Designing a minibinder against DhaM

The target is DhaM, the phosphoryl donor subunit of dihydroxyacetone kinase from Bacillota, and the binder is a 63-residue miniprotein. All structures here are computational predictions, and all outcomes are calculated from their interfaces rather than measured.

Target sequence: MVGIVVVSHSFDLAKDIKKLCKEIASNAHIAAAGGTEDGRFGTDVKRIIDAINEVYSEDGVIIIFDMGSAYNSAEMAVDCIDECKKDKIEIIDTAFVEGSLTAAVEAGIGKNIDEIKRILNTMCLNKMP

Starting binder: GPNFDFLLEIPAGSPNRKFLRRDVAEAMERTAARIRKYAGDEDLVRRLKGIYGLLEQRARVLN

The starting design lays its second and third helices against a mostly helical face of the target. In helix 2, binder Phe19 and Leu20 rest near target Asp16, while binder Arg30 and Arg34 form salt bridges with target Glu98. In helix 3, binder Leu44, Leu48, Ile51, Leu54 and Leu55 cover a largely nonpolar surface that includes target Ile24, Leu101, Thr102, Val105 and Ile119. Binder Arg47 and Arg58 pair with target Glu106 and Glu23, respectively.

Each trial makes one mutation in the binder and is compared with the reference, the best design so far, beginning with the starting design.

Trial 1. Binder Asp23, in helix 2, packs against target Val97. What does Asp23Leu do? Prediction: Computed affinity stays about the same, and the reference stands. The leucine touches target Leu13 as well as Val97, but the pose shifts, and binder Arg34 loses its salt bridge to target Glu98. Leucine suits these nonpolar neighbors, so gains and losses may cancel.

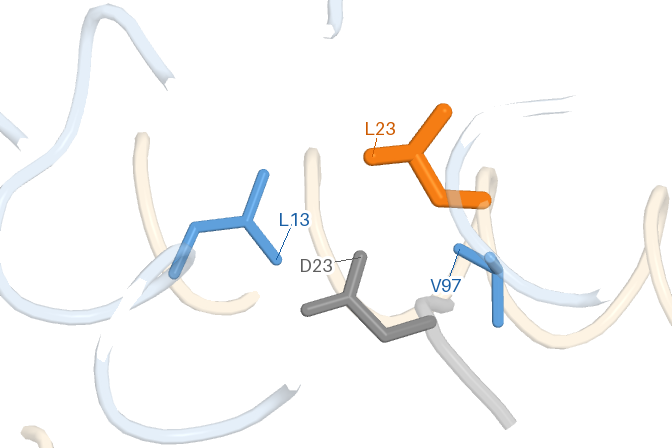
Asp23Leu near target Leu13 and Val97, with the old binder laid onto the new pose (old side chain gray, new one orange, target residues blue). Each close-up shows one of several predicted models, with close polar atoms joined by dashes; the text follows the consensus of the predictions, so the two can differ.

Trial 2. In helix 3, binder Ile51 sits against target Thr102 and Val105. How does Ile51Met fare? Prediction: The mutation is predicted to destabilize the complex and is dropped. The variant cannot be placed on the target with confidence, so its contacts are unknown. A compact, branched hydrophobic side chain may fit here better than a long, flexible one.

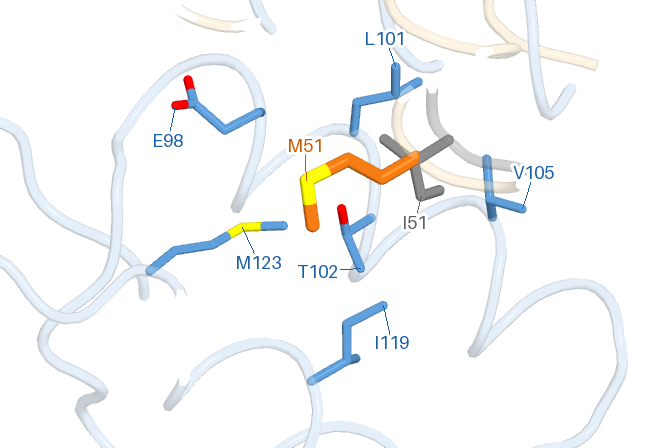
Ile51Met laid onto the reference pose, with target Leu101, Thr102 and Val105 among the residues drawn.

Trial 3. Binder Asp5, in helix 1, makes no consistent contact with the target. What follows from Asp5Gln? Prediction: Expected affinity decreases, no reliable binding mode emerges, and the reference is kept. The contacts do not explain this. Aspartate often steadies the start of a helix, so the effect could lie within the binder.

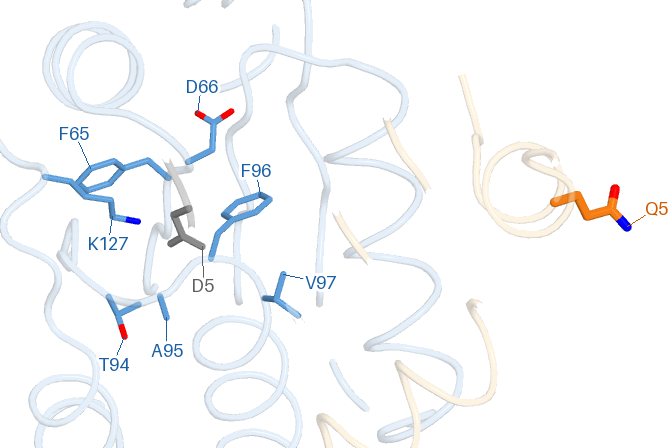
Asp5Gln laid onto the reference pose, near target Asp66, Phe96 and Lys127.

Trial 4. Binder Asn3, in the N-terminal loop, has no lasting target contact. What is the effect of Asn3Glu? Prediction: Modelled affinity is essentially unchanged, so Asn3 stays. In a shifted pose, the glutamate packs against target Ala95, Phe96 and Leu125, hydrogen-bonds to the Phe96 backbone and forms a salt bridge with Lys127. It also approaches target Glu98, and that repulsion may offset the new contacts.

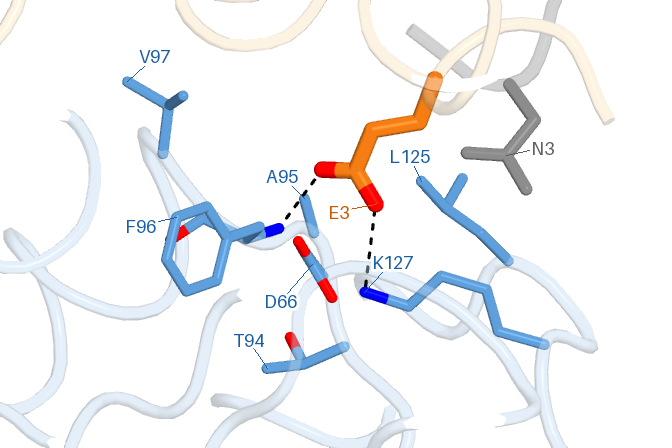
Asn3Glu with target Ala95, Phe96, Leu125 and Lys127.

Trial 5. Binder Arg34, in helix 2, forms a salt bridge with target Glu98 and leans on Met123. What happens with Arg34Leu? Prediction: The complex is predicted to be less stable, with an uncertain pose, and the mutation is discarded. Leucine offers no polar group to a partly polar site, which may matter in this design. The salt bridge alone is a doubtful explanation, since trial 1 loses it without a net cost.

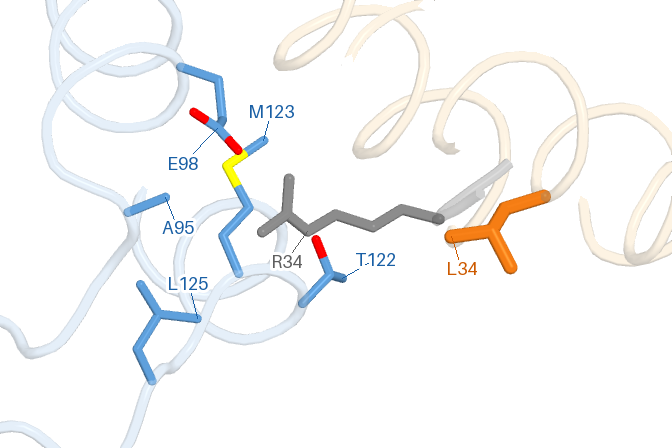
Arg34Leu laid onto the reference pose, near target Glu98, Thr122 and Met123.

Trial 6. Binder Asn16, in helix 2, only grazes target Asp16. How does the complex respond to Asn16Ala? Prediction: Predicted affinity holds level, and the reference is retained. The pose shifts, bringing the alanine against target Met67 and binder Leu20 against target Leu13, while binder Arg34 and Leu44 lose contacts with target Glu98 and Ile119. The asparagine seems to contribute little that cannot be replaced.

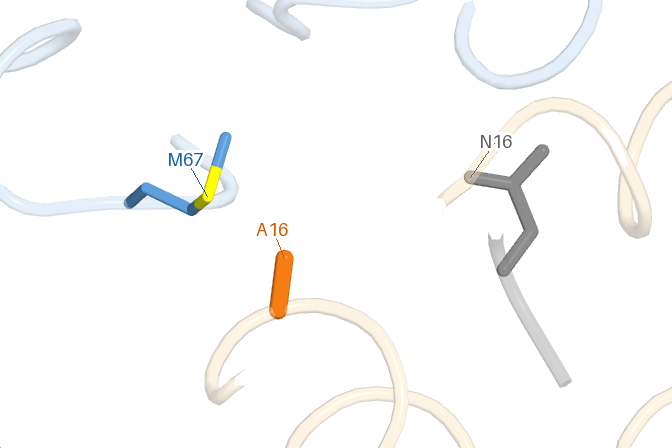
Asn16Ala beside target Met67, with the old binder laid onto the new pose.

Trial 7. Binder Asp5 has no regular partner on the target. What does Asp5Glu, which keeps the charge and lengthens the side chain, bring? Prediction: Computed affinity decreases and the binder's placement becomes unreliable, so Asp5 remains. Glutamate and glutamine both fall short, suggesting that aspartate's short geometry matters beyond its charge, though no target contact shows why.

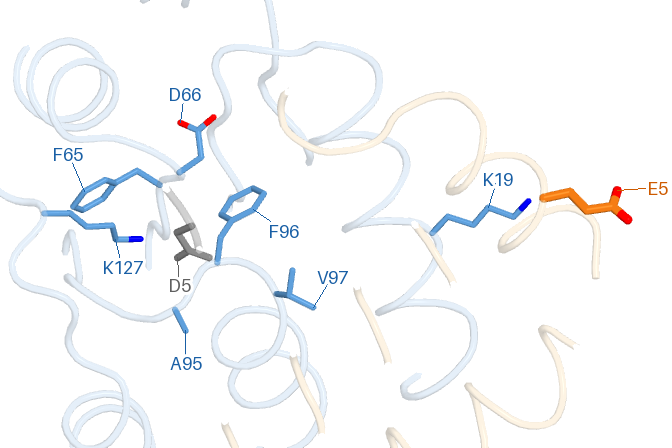
Asp5Glu laid onto the reference pose, near target Lys19, Asp66 and Lys127.

Trial 8. Binder Arg34 reaches target Glu98 and Met123. What comes of shortening it with Arg34Ala? Prediction: This is predicted to destabilize the complex and is not kept. Again no trustworthy pose is found. Alanine and leucine differ in size but are both nonpolar, hinting that the starting design benefits from a polar side chain here.

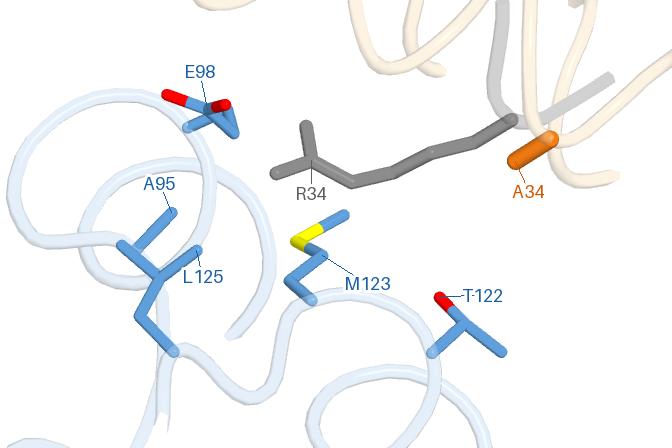
Arg34Ala laid onto the reference pose, near target Glu98, Thr122 and Met123.

Trial 9. Binder Arg47, in helix 3, pairs with target Glu106, hydrogen-bonds to the Glu115 backbone and packs against Ile119, while lying near the positive Lys111 and Arg118. How does Arg47Phe compare? Prediction: Modelled affinity decreases, the pose is left in doubt, and Arg47 stays. Phenylalanine removes the like-charge repulsion but can make neither polar interaction, which is probably the greater loss.

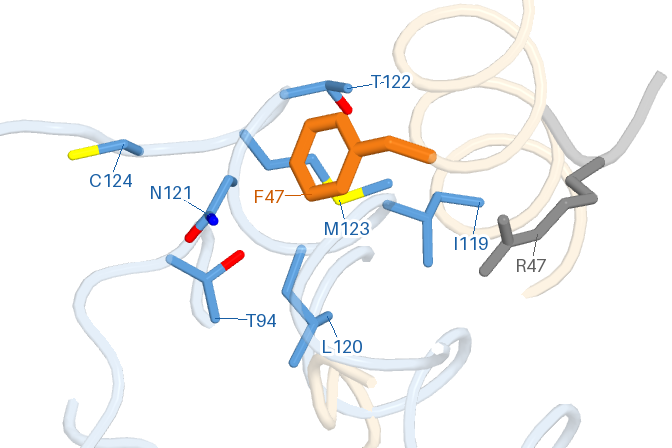
Arg47Phe laid onto the reference pose, near target Ile119, Thr122 and Met123.

Trial 10. Binder Lys18, in helix 2, is not in steady contact with the target. What does Lys18Arg do? Prediction: Predicted affinity increases, and this variant becomes the reference. The pose shifts, yet the arginine finds no steady target partner either. The contacts leave the gain unexplained, and an indirect effect on the binder's shape or seating is possible.

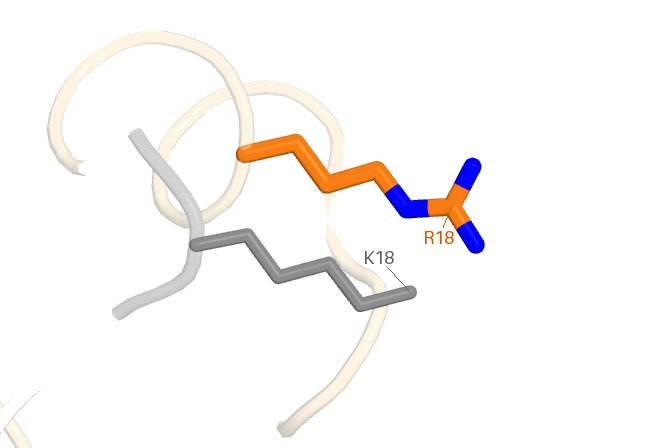
Lys18Arg, with no target residue close enough to be drawn.

Trial 11. Binder Arg58, in helix 3, packs against target Leu20 and forms a salt bridge with target Glu23. What results from Arg58Ile? Prediction: The mutation is predicted to stabilize the complex greatly, and it joins Lys18Arg in a new reference. Isoleucine gives up the salt bridge but keeps the contact with target Leu20. As the pose shifts, binder Pro2 settles against target Glu23 and Ile24, and binder Phe4 against target Leu20, while binder Phe19 leaves target Leu13. The smaller, nonpolar side chain likely lets the binder's N-terminal loop close over this hydrophobic patch.

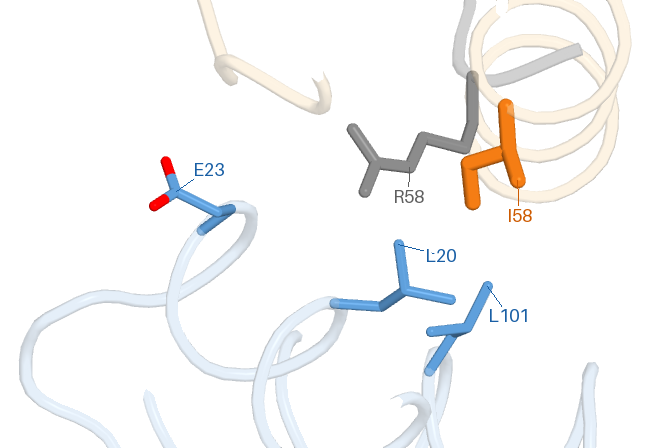
Arg58Ile with target Leu20, Glu23 and Leu101.

Trial 12. Binder Thr31, in helix 2, just brushes target Glu98. What is the outcome of Thr31Gln? Prediction: Expected affinity decreases sharply, and the mutation is rejected. The binder adopts a different pose, with the glutamine against target Leu101 and Thr102. The longer polar side chain probably does not fit the reference arrangement, and its new contacts do not make up for that.

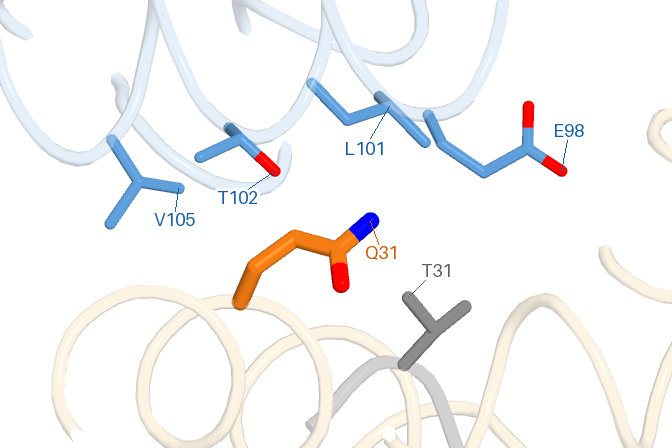
Thr31Gln near target Glu98, Leu101, Thr102 and Val105, with the old binder laid onto the new pose.

Trial 13. Binder Tyr38, in helix 2, rests on target Thr122. How does Tyr38His perform? Prediction: The computed stability of the complex hardly moves, and Tyr38 is kept. The smaller ring makes only glancing contact with Thr122, and binder Arg34 loses a hydrogen bond to that target residue's backbone. Neither interaction appears essential.

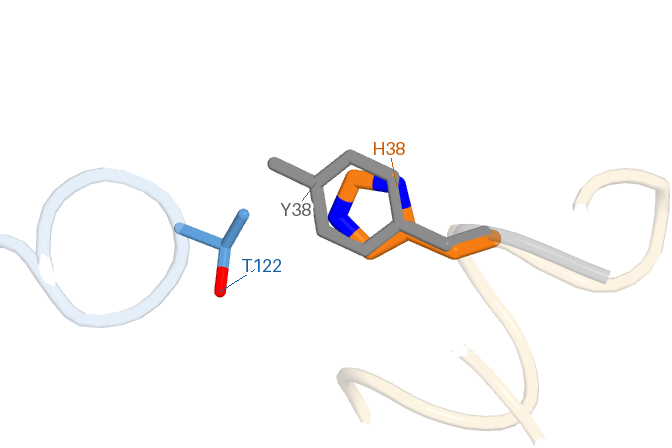
Tyr38His beside target Thr122.

Trial 14. In the current reference, binder Asn16 packs against target Asp12 and hydrogen-bonds to it. What does Asn16His change? Prediction: Modelled affinity is much the same, leaving the reference in place. Histidine still packs against target Asp12 but hydrogen-bonds to target Asp16 instead. Together with the alanine trial, this suggests a tolerant position.

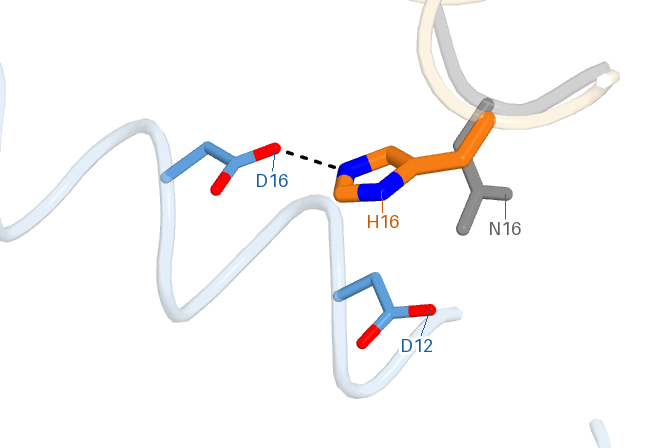
Asn16His with target Asp12 and Asp16.

Trial 15. Binder Arg34 now packs against target Glu98 and Met123, forms a salt bridge with Glu98 and hydrogen-bonds to the Thr122 backbone. What happens with Arg34Thr? Prediction: Predicted affinity shows no clear change, and Arg34 stays. Threonine packs against target Thr122, and binder Leu48 gains contact with target Ile119. Its hydroxyl may suit the site better than leucine or alanine, or the improved reference may depend less on this position. Because the backgrounds differ, the trials cannot separate these explanations.

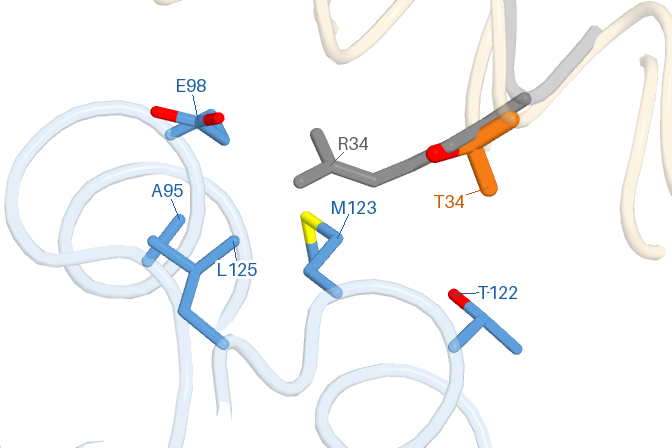
Arg34Thr with target Glu98, Thr122 and Met123.

Trial 16. Binder Asp23 now lies only lightly against target Leu13 and Val97. What is the effect of Asp23Ser? Prediction: The complex is predicted to be about as stable as before, so the reference holds. Serine skims target Val97, while binder Phe6 gains contact with target Glu23 and binder Phe19 with target Leu13. The negative charge at this binder position seems dispensable.

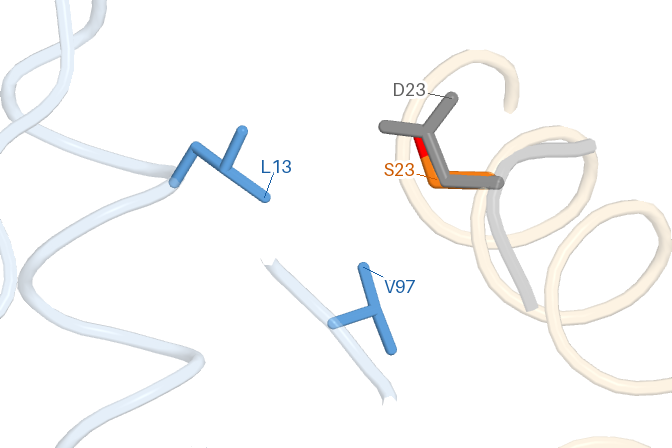
Asp23Ser near target Leu13 and Val97.

Trial 17. Binder Asp23 sits at the fringe of target Leu13 and Val97. How does the longer Asp23Glu fare? Prediction: Computed affinity is comparable, and the mutation is not carried forward. Glutamate, too, scarcely reaches target Val97. With leucine, serine and glutamate all neutral, this position appears to have little chemical preference.

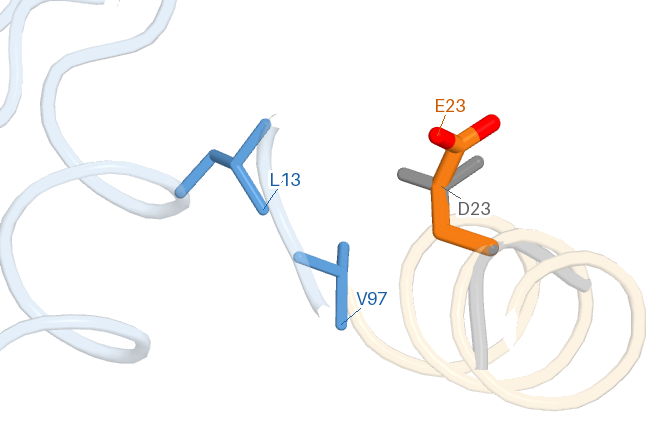
Asp23Glu near target Leu13 and Val97.

Trial 18. Binder Ile51 packs against target Thr102 in the current reference. What follows from Ile51Thr? Prediction: Expected affinity decreases, and isoleucine is retained. Threonine hydrogen-bonds to target Thr102 and packs against Glu98. Binder Asp43 and Leu44 gain contacts with target Arg118, while binder Arg30 leaves target Leu125. Threonine keeps the branching and methionine the hydrophobicity, but the site seems to favor having both.

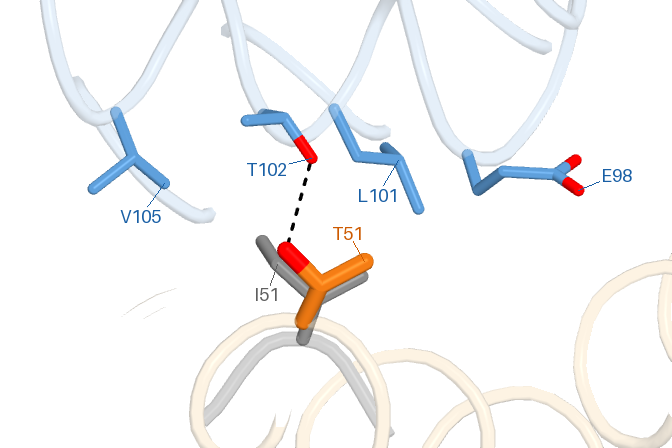
Ile51Thr with target Glu98, Leu101, Thr102 and Val105.

Trial 19. Binder Ile10, in the loop after helix 1, makes slight contact with target Asp16. What does Ile10Asn do? Prediction: It is predicted to destabilize the complex and is set aside. Asparagine's contact with target Asp16 is just as slight. Binder Phe6 gains contact with that aspartate, but binder Pro2 loses target Ile24. Isoleucine may help hold the N-terminal segment in position, though the direct contacts say little.

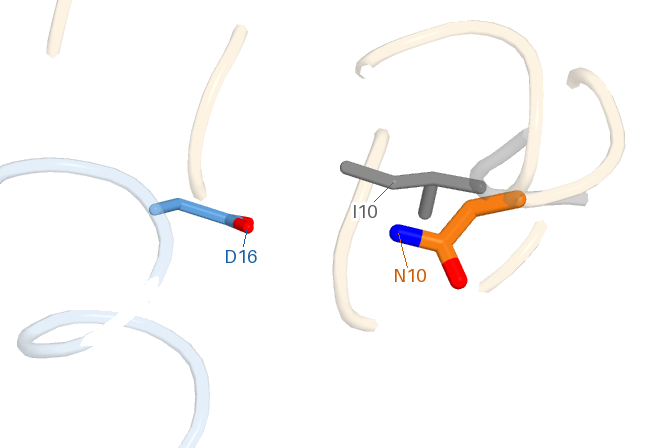
Ile10Asn near target Asp16.

The best design overall comes from trial 11 and carries Lys18Arg and Arg58Ile. Its predicted affinity is far above that of the starting design, and its interface is modelled with confidence.

Final binder: GPNFDFLLEIPAGSPNRRFLRRDVAEAMERTAARIRKYAGDEDLVRRLKGIYGLLEQIARVLN

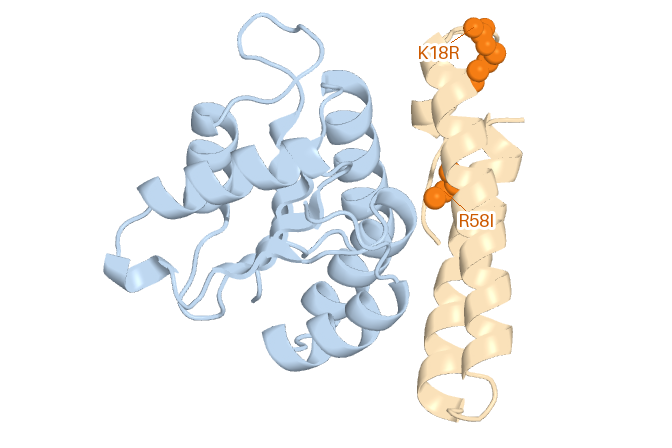
The whole final complex, with the target pale blue, the binder pale orange and the side chains that differ from the start as orange spheres.

The predictions favor nonpolar cover for the patch around target Leu20 and Ile24. Isoleucine at binder position 58 gives the largest predicted gain despite removing a salt bridge, and binder Pro2, Phe4, Phe6, Leu7 and Leu54 share this patch. Further along, the favored residue against target Thr102 is the branched, hydrophobic Ile51 of the binder. Binder Leu55 on target Leu101 and binder Leu44 on target Ile119 extend the packing, although neither is tested by mutation.

Beside this nonpolar surface, the predictions favor keeping binder Arg47 paired with target Glu106. Binder Arg30 and Arg34 meet target Glu98, though threonine serves about as well at position 34 in the improved design. Binder positions 16, 23 and 38 tolerate the replacements tried. With little or no direct contact, binder Asp5, Ile10 and Arg18 are still preferred, for reasons the interface does not reveal.

The predictions argue most strongly against replacing binder Thr31 with the longer glutamine. They also disfavor methionine or threonine at binder position 51, phenylalanine at 47 and, at least in the starting design, leucine or alanine at 34. An added salt bridge or hydrogen bond does not by itself raise predicted affinity, and the clearest gain comes with broader hydrophobic packing.